# A minibinder against a DUF3703 protein from Rhodoferax

## The starting design

The starting design was a 63-residue minibinder that rested its first helix and N-terminal loop on a DUF3703 domain-containing protein from Rhodoferax sp.

Target sequence: MTDADRRHIVAWLLKRIDATDGAPQTRWRHLQAAHIAGQPLLAVHATVHLHMLRQAWRDRDPREVAGQLLRLALVPLGHATGRLPIGNSGRSDVSAFSAMAVRPDLAMLLSQAARQAAWPATRQQRGP

Starting binder sequence: MPPFTPETLARLFLAHAARDLSEFYFPGMTEAEIREKARRDPVPAFVYRLKKGNERLRRLLAA

At one end, the binder's Phe4, Leu9 and Leu12 gathered around target Pro62. In the middle, binder Phe13, His16 and Ala17 lay against target Leu70. At the other end, binder Arg19, Asp20, Glu23 and Phe24 met the target loop running from Ser92 to Phe97, with Phe24 also reaching target Leu77, Thr81 and Arg83.

All structures and binding effects described here came from computation, not experiment. Each candidate carried a few replacements in the binder and was compared with the incumbent, the best design up to that point.

## Helix 1 and the target loop around Phe97

The first candidate combined Pro2→Tyr, Asp20→Trp and Glu23→Tyr, and was predicted to bind far worse. It had no reliable placement on the target. Binder Asp20 had hydrogen-bonded to target Ser95 and the backbone of Ala96. A bulky indole probably could not reproduce that arrangement, though the other replacements may have contributed.

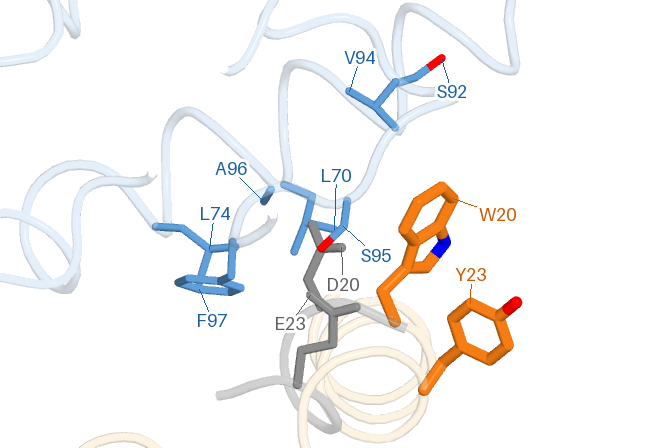
Asp20→Trp and Glu23→Tyr near target Leu70, Ser95, Ala96 and Phe97, with old side chains gray, new ones orange and target residues blue. Throughout, dashed lines are the polar contacts of just the one model drawn; only those that persist from model to model count as bonds in the text.

Ala17→Ile with Phe24→Thr was computed to be strongly unfavorable, and the docking became uncertain. Binder Phe24 had covered target Leu77, Thr81, Arg83 and Phe97, a span too wide for threonine. Isoleucine may also have crowded target Leu70, where the small alanine had fitted.

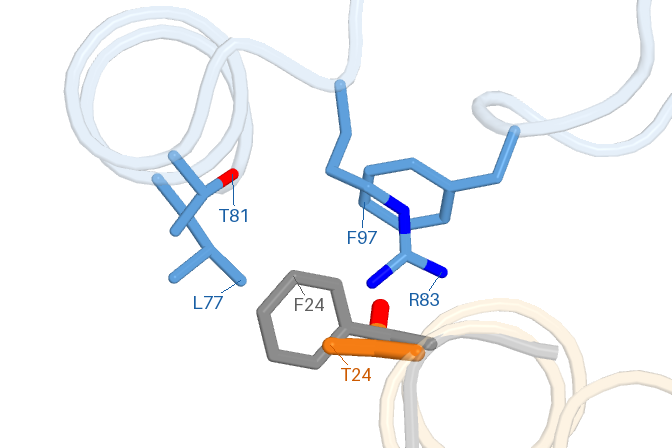
Phe24→Thr, overlaid on the earlier pose, with target Leu77, Thr81, Arg83 and Phe97.

Arg19→Asn and Leu21→Arg together were predicted to impair binding severely. No dependable complex emerged. Binder Arg19 had hydrogen-bonded to the backbone of target Ser92 and Val94, which the shorter asparagine might not reach. The new arginine also put a charge where leucine had grazed target Leu74.

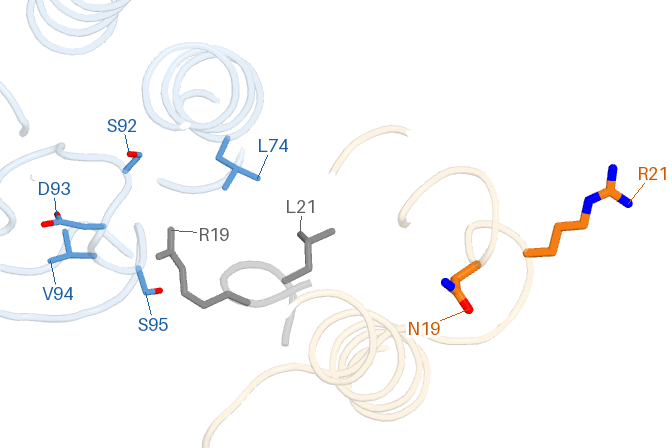
Arg19→Asn and Leu21→Arg, overlaid on the earlier pose, with target Leu74, Ser92 and Val94.

The candidate with Phe13→Asn and Phe24→Leu was far inferior by the score. Its position on the target was unresolved. Asparagine was a poor chemical match for target Leu69 and Leu70, which binder Phe13 had covered, while leucine kept position 24 hydrophobic but gave up the broad ring.

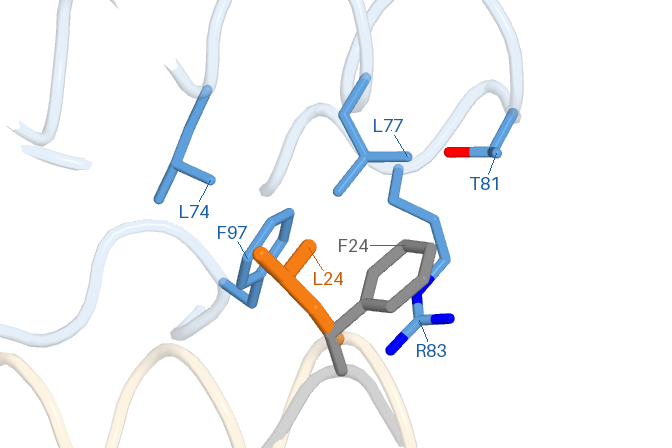
Phe24→Leu, overlaid on the earlier pose, with target Leu77, Arg83 and Phe97.

## The surface around target Arg63

Leu12→Phe with His16→Tyr was predicted to improve binding, and this candidate became the incumbent. Binder Phe12 kept the leucine's contacts with target Pro62 and Arg63. Binder Tyr16 lay on target Arg63, Ala66, Gly67 and Ser92, giving up the histidine's contact with Leu70 and its hydrogen bond to the Arg63 backbone.

Elsewhere, binder Met1 gained contact with target Asp61 and binder Thr8 with target Pro62, while binder Ala17 eased off target Leu70 and binder Arg19 stopped packing against target Val94. Larger rings plausibly suited a surface of small residues and an arginine's long side chain, but neither replacement was tested alone.

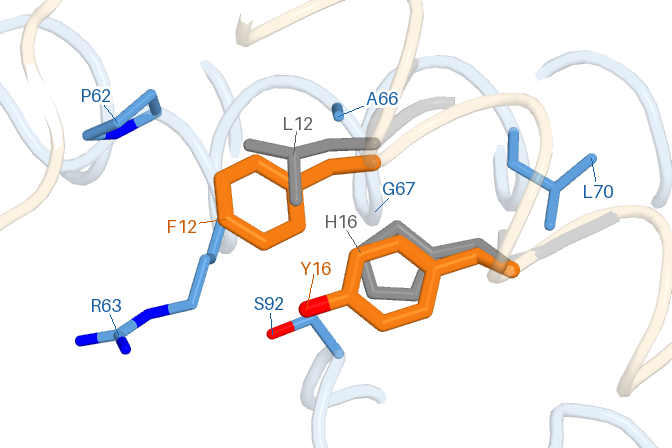
His16→Tyr and Leu12→Phe with target Pro62, Arg63, Ala66, Gly67 and Ser92.

Phe12→Asp, Tyr16→Phe and Glu23→Tyr were predicted to destabilize the complex greatly. Binder Asp12 formed a salt bridge with target Arg63 but lost Pro62. Binder Phe16 kept the tyrosine's partners and added target Leu70, and binder Tyr23 spread from target Phe97 to Ser95 and Ser98. Meanwhile, binder Met1 lost target Pro62, and binder Phe4 lost target Arg60 and Asp61. The new contacts apparently did not make up for looser packing at the N-terminal end.

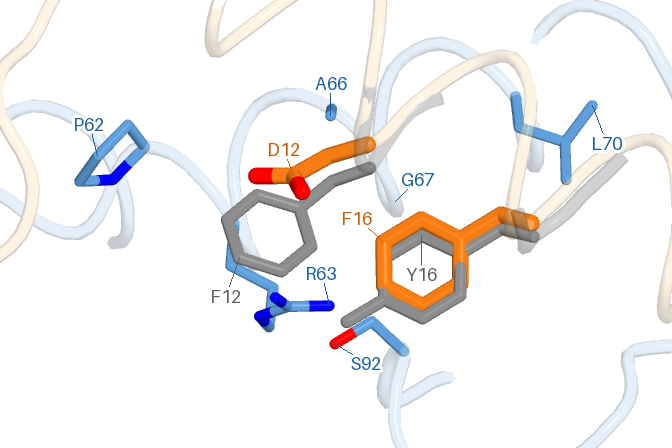
Tyr16→Phe and Phe12→Asp with target Pro62, Arg63, Ala66 and Leu70.

With Phe12→Val and Phe13→Asn, the binder was predicted to bind much worse. It could not be placed with confidence. Two neighboring rings had covered target Pro62, Arg63, Leu69 and Leu70, and a small branched residue beside a polar one probably left much of that surface bare.

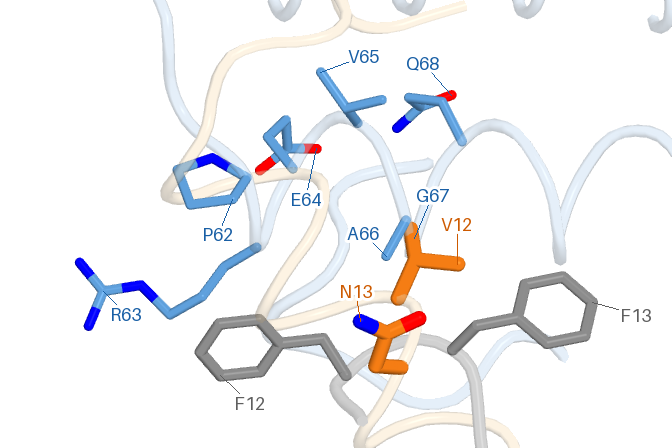
Phe13→Asn and Phe12→Val, overlaid on the earlier pose, with target Pro62, Arg63 and Ala66.

Pro3→Gly, Tyr16→Phe and Leu21→Phe proved highly unfavorable in the computation, leaving no trustworthy pose. Binder Pro3 had only brushed target Pro62, and binder Leu21 had only brushed target Leu74 and Leu77. Phenylalanine at position 16 had docked in an earlier candidate, so the contacts offered no clear explanation.

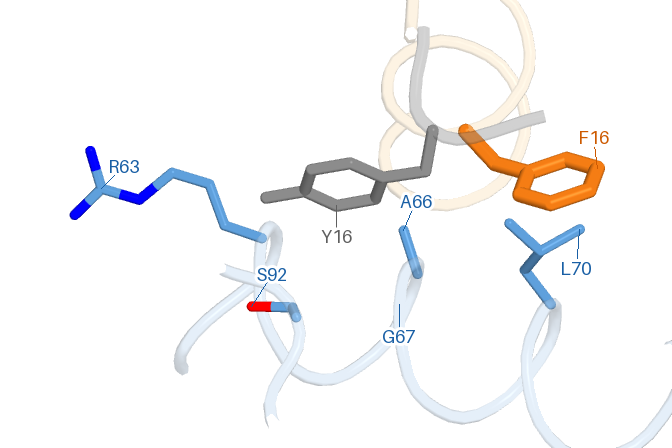
Tyr16→Phe, overlaid on the earlier pose, with target Arg63, Ala66, Gly67 and Ser92.

## The N-terminal loop and the face of helix 1

Met1→Phe, Ala17→Glu and Phe24→Ala were predicted to impair binding heavily. The binding geometry was left undefined. Alanine removed the ring that had spanned target Leu77 and Phe97, and glutamate brought a charge close to target Leu70. Either could have mattered, as could disturbing binder Met1 on target Asp61 and Pro62.

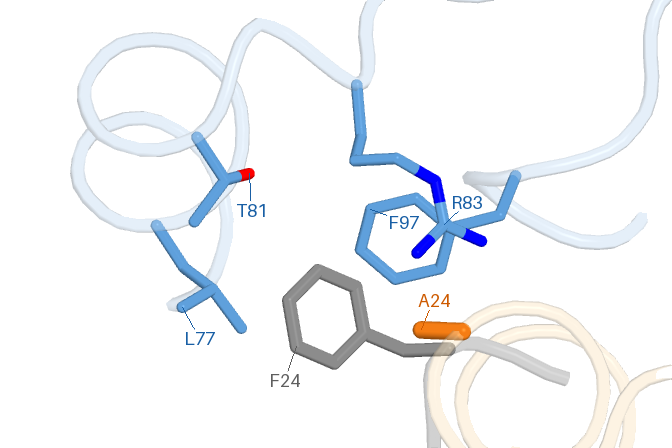
Phe24→Ala, overlaid on the earlier pose, with target Leu77, Thr81, Arg83 and Phe97.

A candidate bearing Pro3→Asp, Leu9→Met and Asp20→Gln was markedly inferior by the score and lacked a settled pose. Glutamine can form hydrogen bonds, but it is longer than aspartate and uncharged, so it may have fitted poorly against target Ser95 and Ala96. Methionine also changed the shape presented to target Pro62 and Val65.

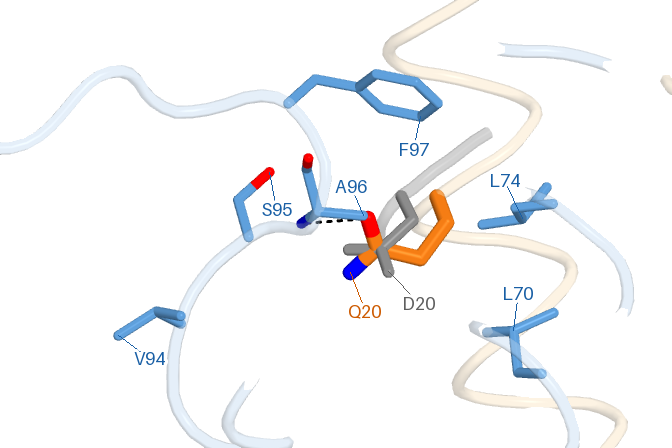
Asp20→Gln with target Leu70, Leu74, Ser95, Ala96 and Phe97.

Phe12→Met, Phe13→Leu and Ala17→Gly were together predicted to destabilize the complex sharply. No convincing docking remained. Positions 12 and 13 stayed hydrophobic but lost their flat rings against target Arg63, Leu69 and Leu70. Glycine, which tends to weaken helices, may have added to the cost.

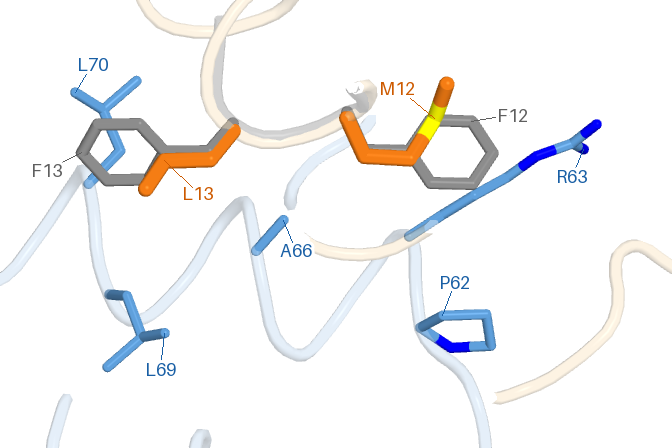
Phe12→Met and Phe13→Leu with target Pro62, Arg63, Leu69 and Leu70.

The combination of Pro3→Ile, Phe13→Met and Arg19→Lys was also predicted to bind far worse, again with an uncertain placement. Lysine kept the charge but lacked the guanidinium group that can bridge the backbone of target Ser92 and Val94. Flexible methionine may likewise have been a poor substitute for a ring on target Leu69 and Leu70.

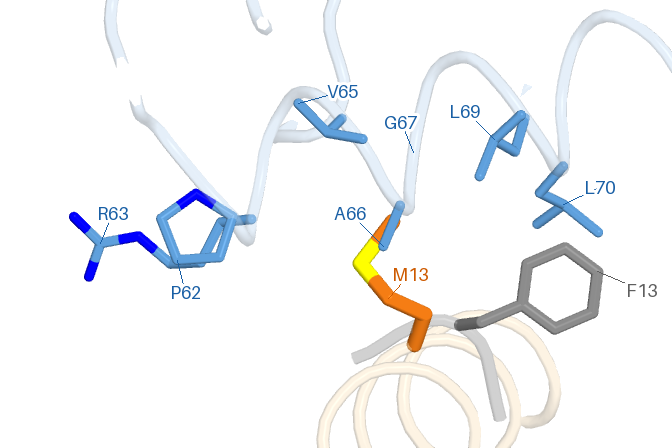
Phe13→Met, overlaid on the earlier pose, with target Ala66, Leu69 and Leu70.

Leu9→Ile, Phe13→Tyr and Tyr25→Phe were computed to be favorable, and all were carried into the new incumbent. Binder Ile9 retained target Pro62 and Val65, binder Tyr13 retained target Leu69 and Leu70, and both now reached target Ala66. Binder Phe12 lost target Pro62, and position 25 made no lasting target contact before or after. Closer packing around Ala66 was a plausible cause, although no single replacement could be credited.

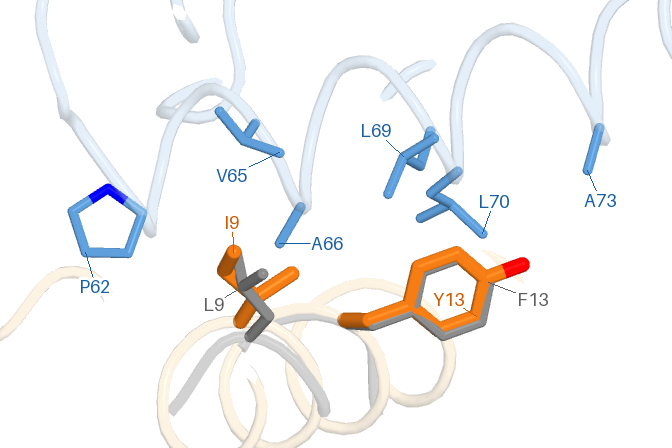
Phe13→Tyr and Leu9→Ile with target Pro62, Val65, Ala66, Leu69 and Leu70.

Thr8→Ile, Phe12→Glu and Tyr16→Asp were predicted to impair binding drastically, and no credible pose was found. Acids might seem natural partners for target Arg63, but these displaced both rings that had lain against it. Isoleucine also altered the contact between binder position 8 and target Pro62.

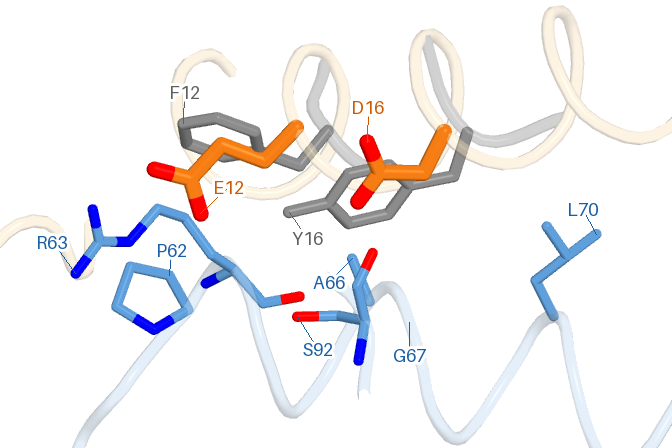
Tyr16→Asp and Phe12→Glu, overlaid on the earlier pose, with target Pro62, Arg63, Ala66 and Gly67.

## The interface and its surroundings

The candidate with Ser22→Thr, Pro44→Lys and Arg58→Glu was superior by the score and took over as incumbent. None of these binder positions touched the target steadily before or after, so contacts did not explain the gain. Removing a proline from helix 3 might have steadied the fold, but that remained conjecture.

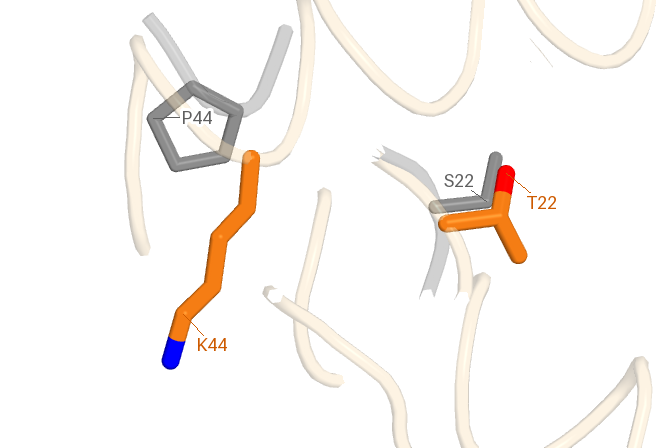
Ser22→Thr and Pro44→Lys, with no target residue near enough to be drawn.

Pro2→Leu, Tyr13→Phe and Tyr16→Asp were computed to be very unfavorable. Binder Asp16 made a salt bridge with target Arg63 but lost the tyrosine's packing on Arg63, Ala66, Gly67 and Ser92. Binder Phe13 no longer reached target Ala66, and position 2 shifted from target Arg63 to Pro62. Binder Arg19 also ended up near the like-charged target Arg63. Once more, an ion pair seemed poor compensation for lost packing.

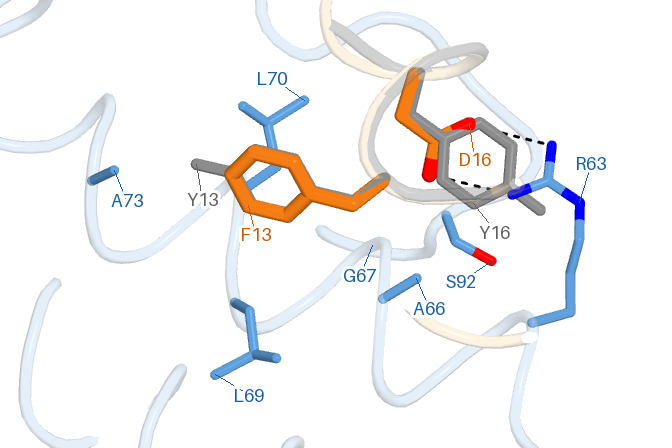
Tyr16→Asp and Tyr13→Phe with target Arg63, Ala66, Gly67, Leu69 and Leu70.

Ala15→Arg with Ala45→Gly left predicted binding essentially unchanged, so the incumbent stayed. Neither binder position had a persistent target contact in either form, which was consistent with the neutral result.

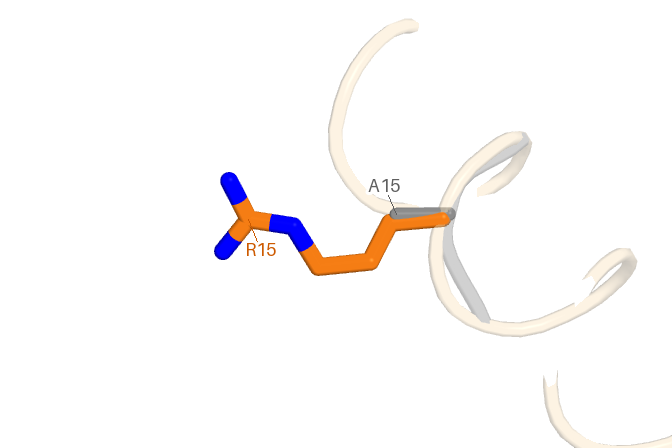
Ala15→Arg, with no target residue close enough to appear.

Phe4→Ala, Asp20→Glu and Phe24→Leu were predicted to destabilize the complex severely, and the pose became unreliable. Binder Phe4 had nestled among target Trp57, Arg60, Asp61, Pro62 and Val65, so this candidate removed a ring from each end of the interface. Glutamate kept the charge at position 20, but its extra carbon may have misaligned the hydrogen bonds to target Ser95 and Ala96.

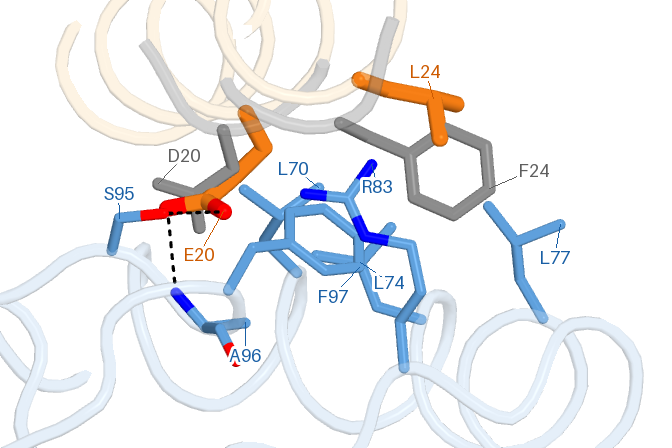
Asp20→Glu and Phe24→Leu with target Leu77, Arg83, Ser95, Ala96 and Phe97.

With Arg19→Met, Glu23→Ser and Phe24→Ala, predicted binding was far worse and no firm placement emerged. Methionine could not donate the arginine's hydrogen bonds to target Ser92 and Val94, and alanine could not fill the space between target Leu77 and Phe97. Binder Glu23 had only skimmed the target by then, so its loss probably mattered less.

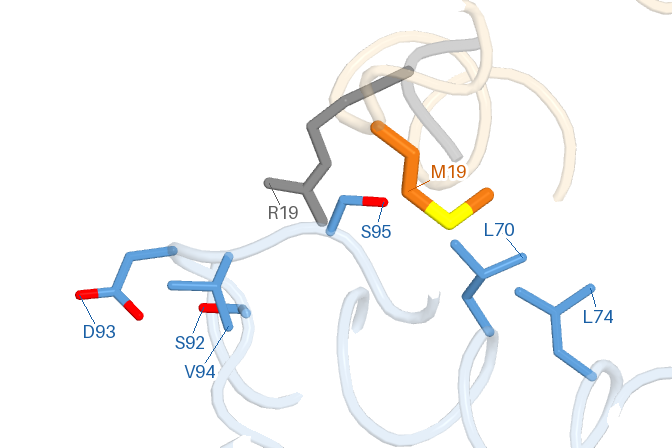
Arg19→Met, overlaid on the earlier pose, with target Ser92, Val94 and Ser95.

## What this target wants from a binder

The best design overall carried Leu9→Ile, Leu12→Phe, Phe13→Tyr, His16→Tyr, Ser22→Thr, Tyr25→Phe, Pro44→Lys and Arg58→Glu. It was predicted to bind far better than the starting design, with a confidently modelled interface.

Final binder sequence: MPPFTPETIARFYLAYAARDLTEFFFPGMTEAEIREKARRDPVKAFVYRLKKGNERLERLLAA

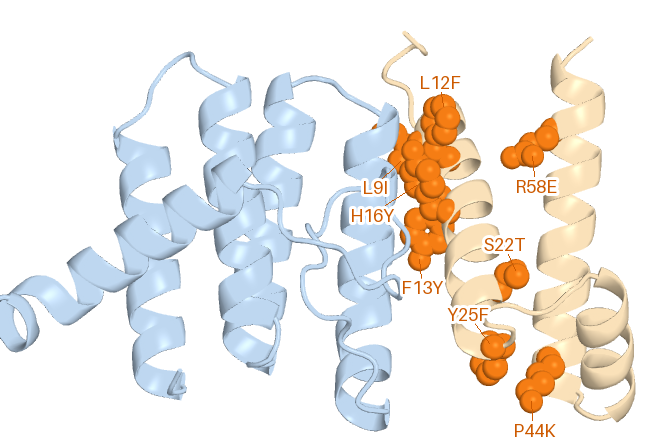
The whole final complex, with the target pale blue, the binder pale orange and side chains that differ from the start as orange spheres.

The predictions favored broad, largely aromatic packing along the target's helical surface. Binder Phe4 sat by target Trp57 and Pro62, and the branched binder Ile9 met target Pro62, Val65 and Ala66. Binder Phe12 and Tyr16 lay against target Arg63, with Tyr16 extending over Ala66 and Gly67, while binder Tyr13 covered target Ala66, Leu69 and Leu70.

At the other end, the predictions favored keeping the original residues: binder Arg19 for the backbone of target Ser92 and Val94, the short acidic binder Asp20 for target Ser95 and Ala96, and binder Phe24 across target Leu77, Thr81, Arg83 and Phe97.

They disfavored trading rings for acids to pair with target Arg63, putting nonaromatic residues at binder positions 13 or 24, and making even conservative swaps at 19 or 20. Because replacements always came in groups, these preferences describe patterns across candidates, and the effect of each residue alone remains an inference.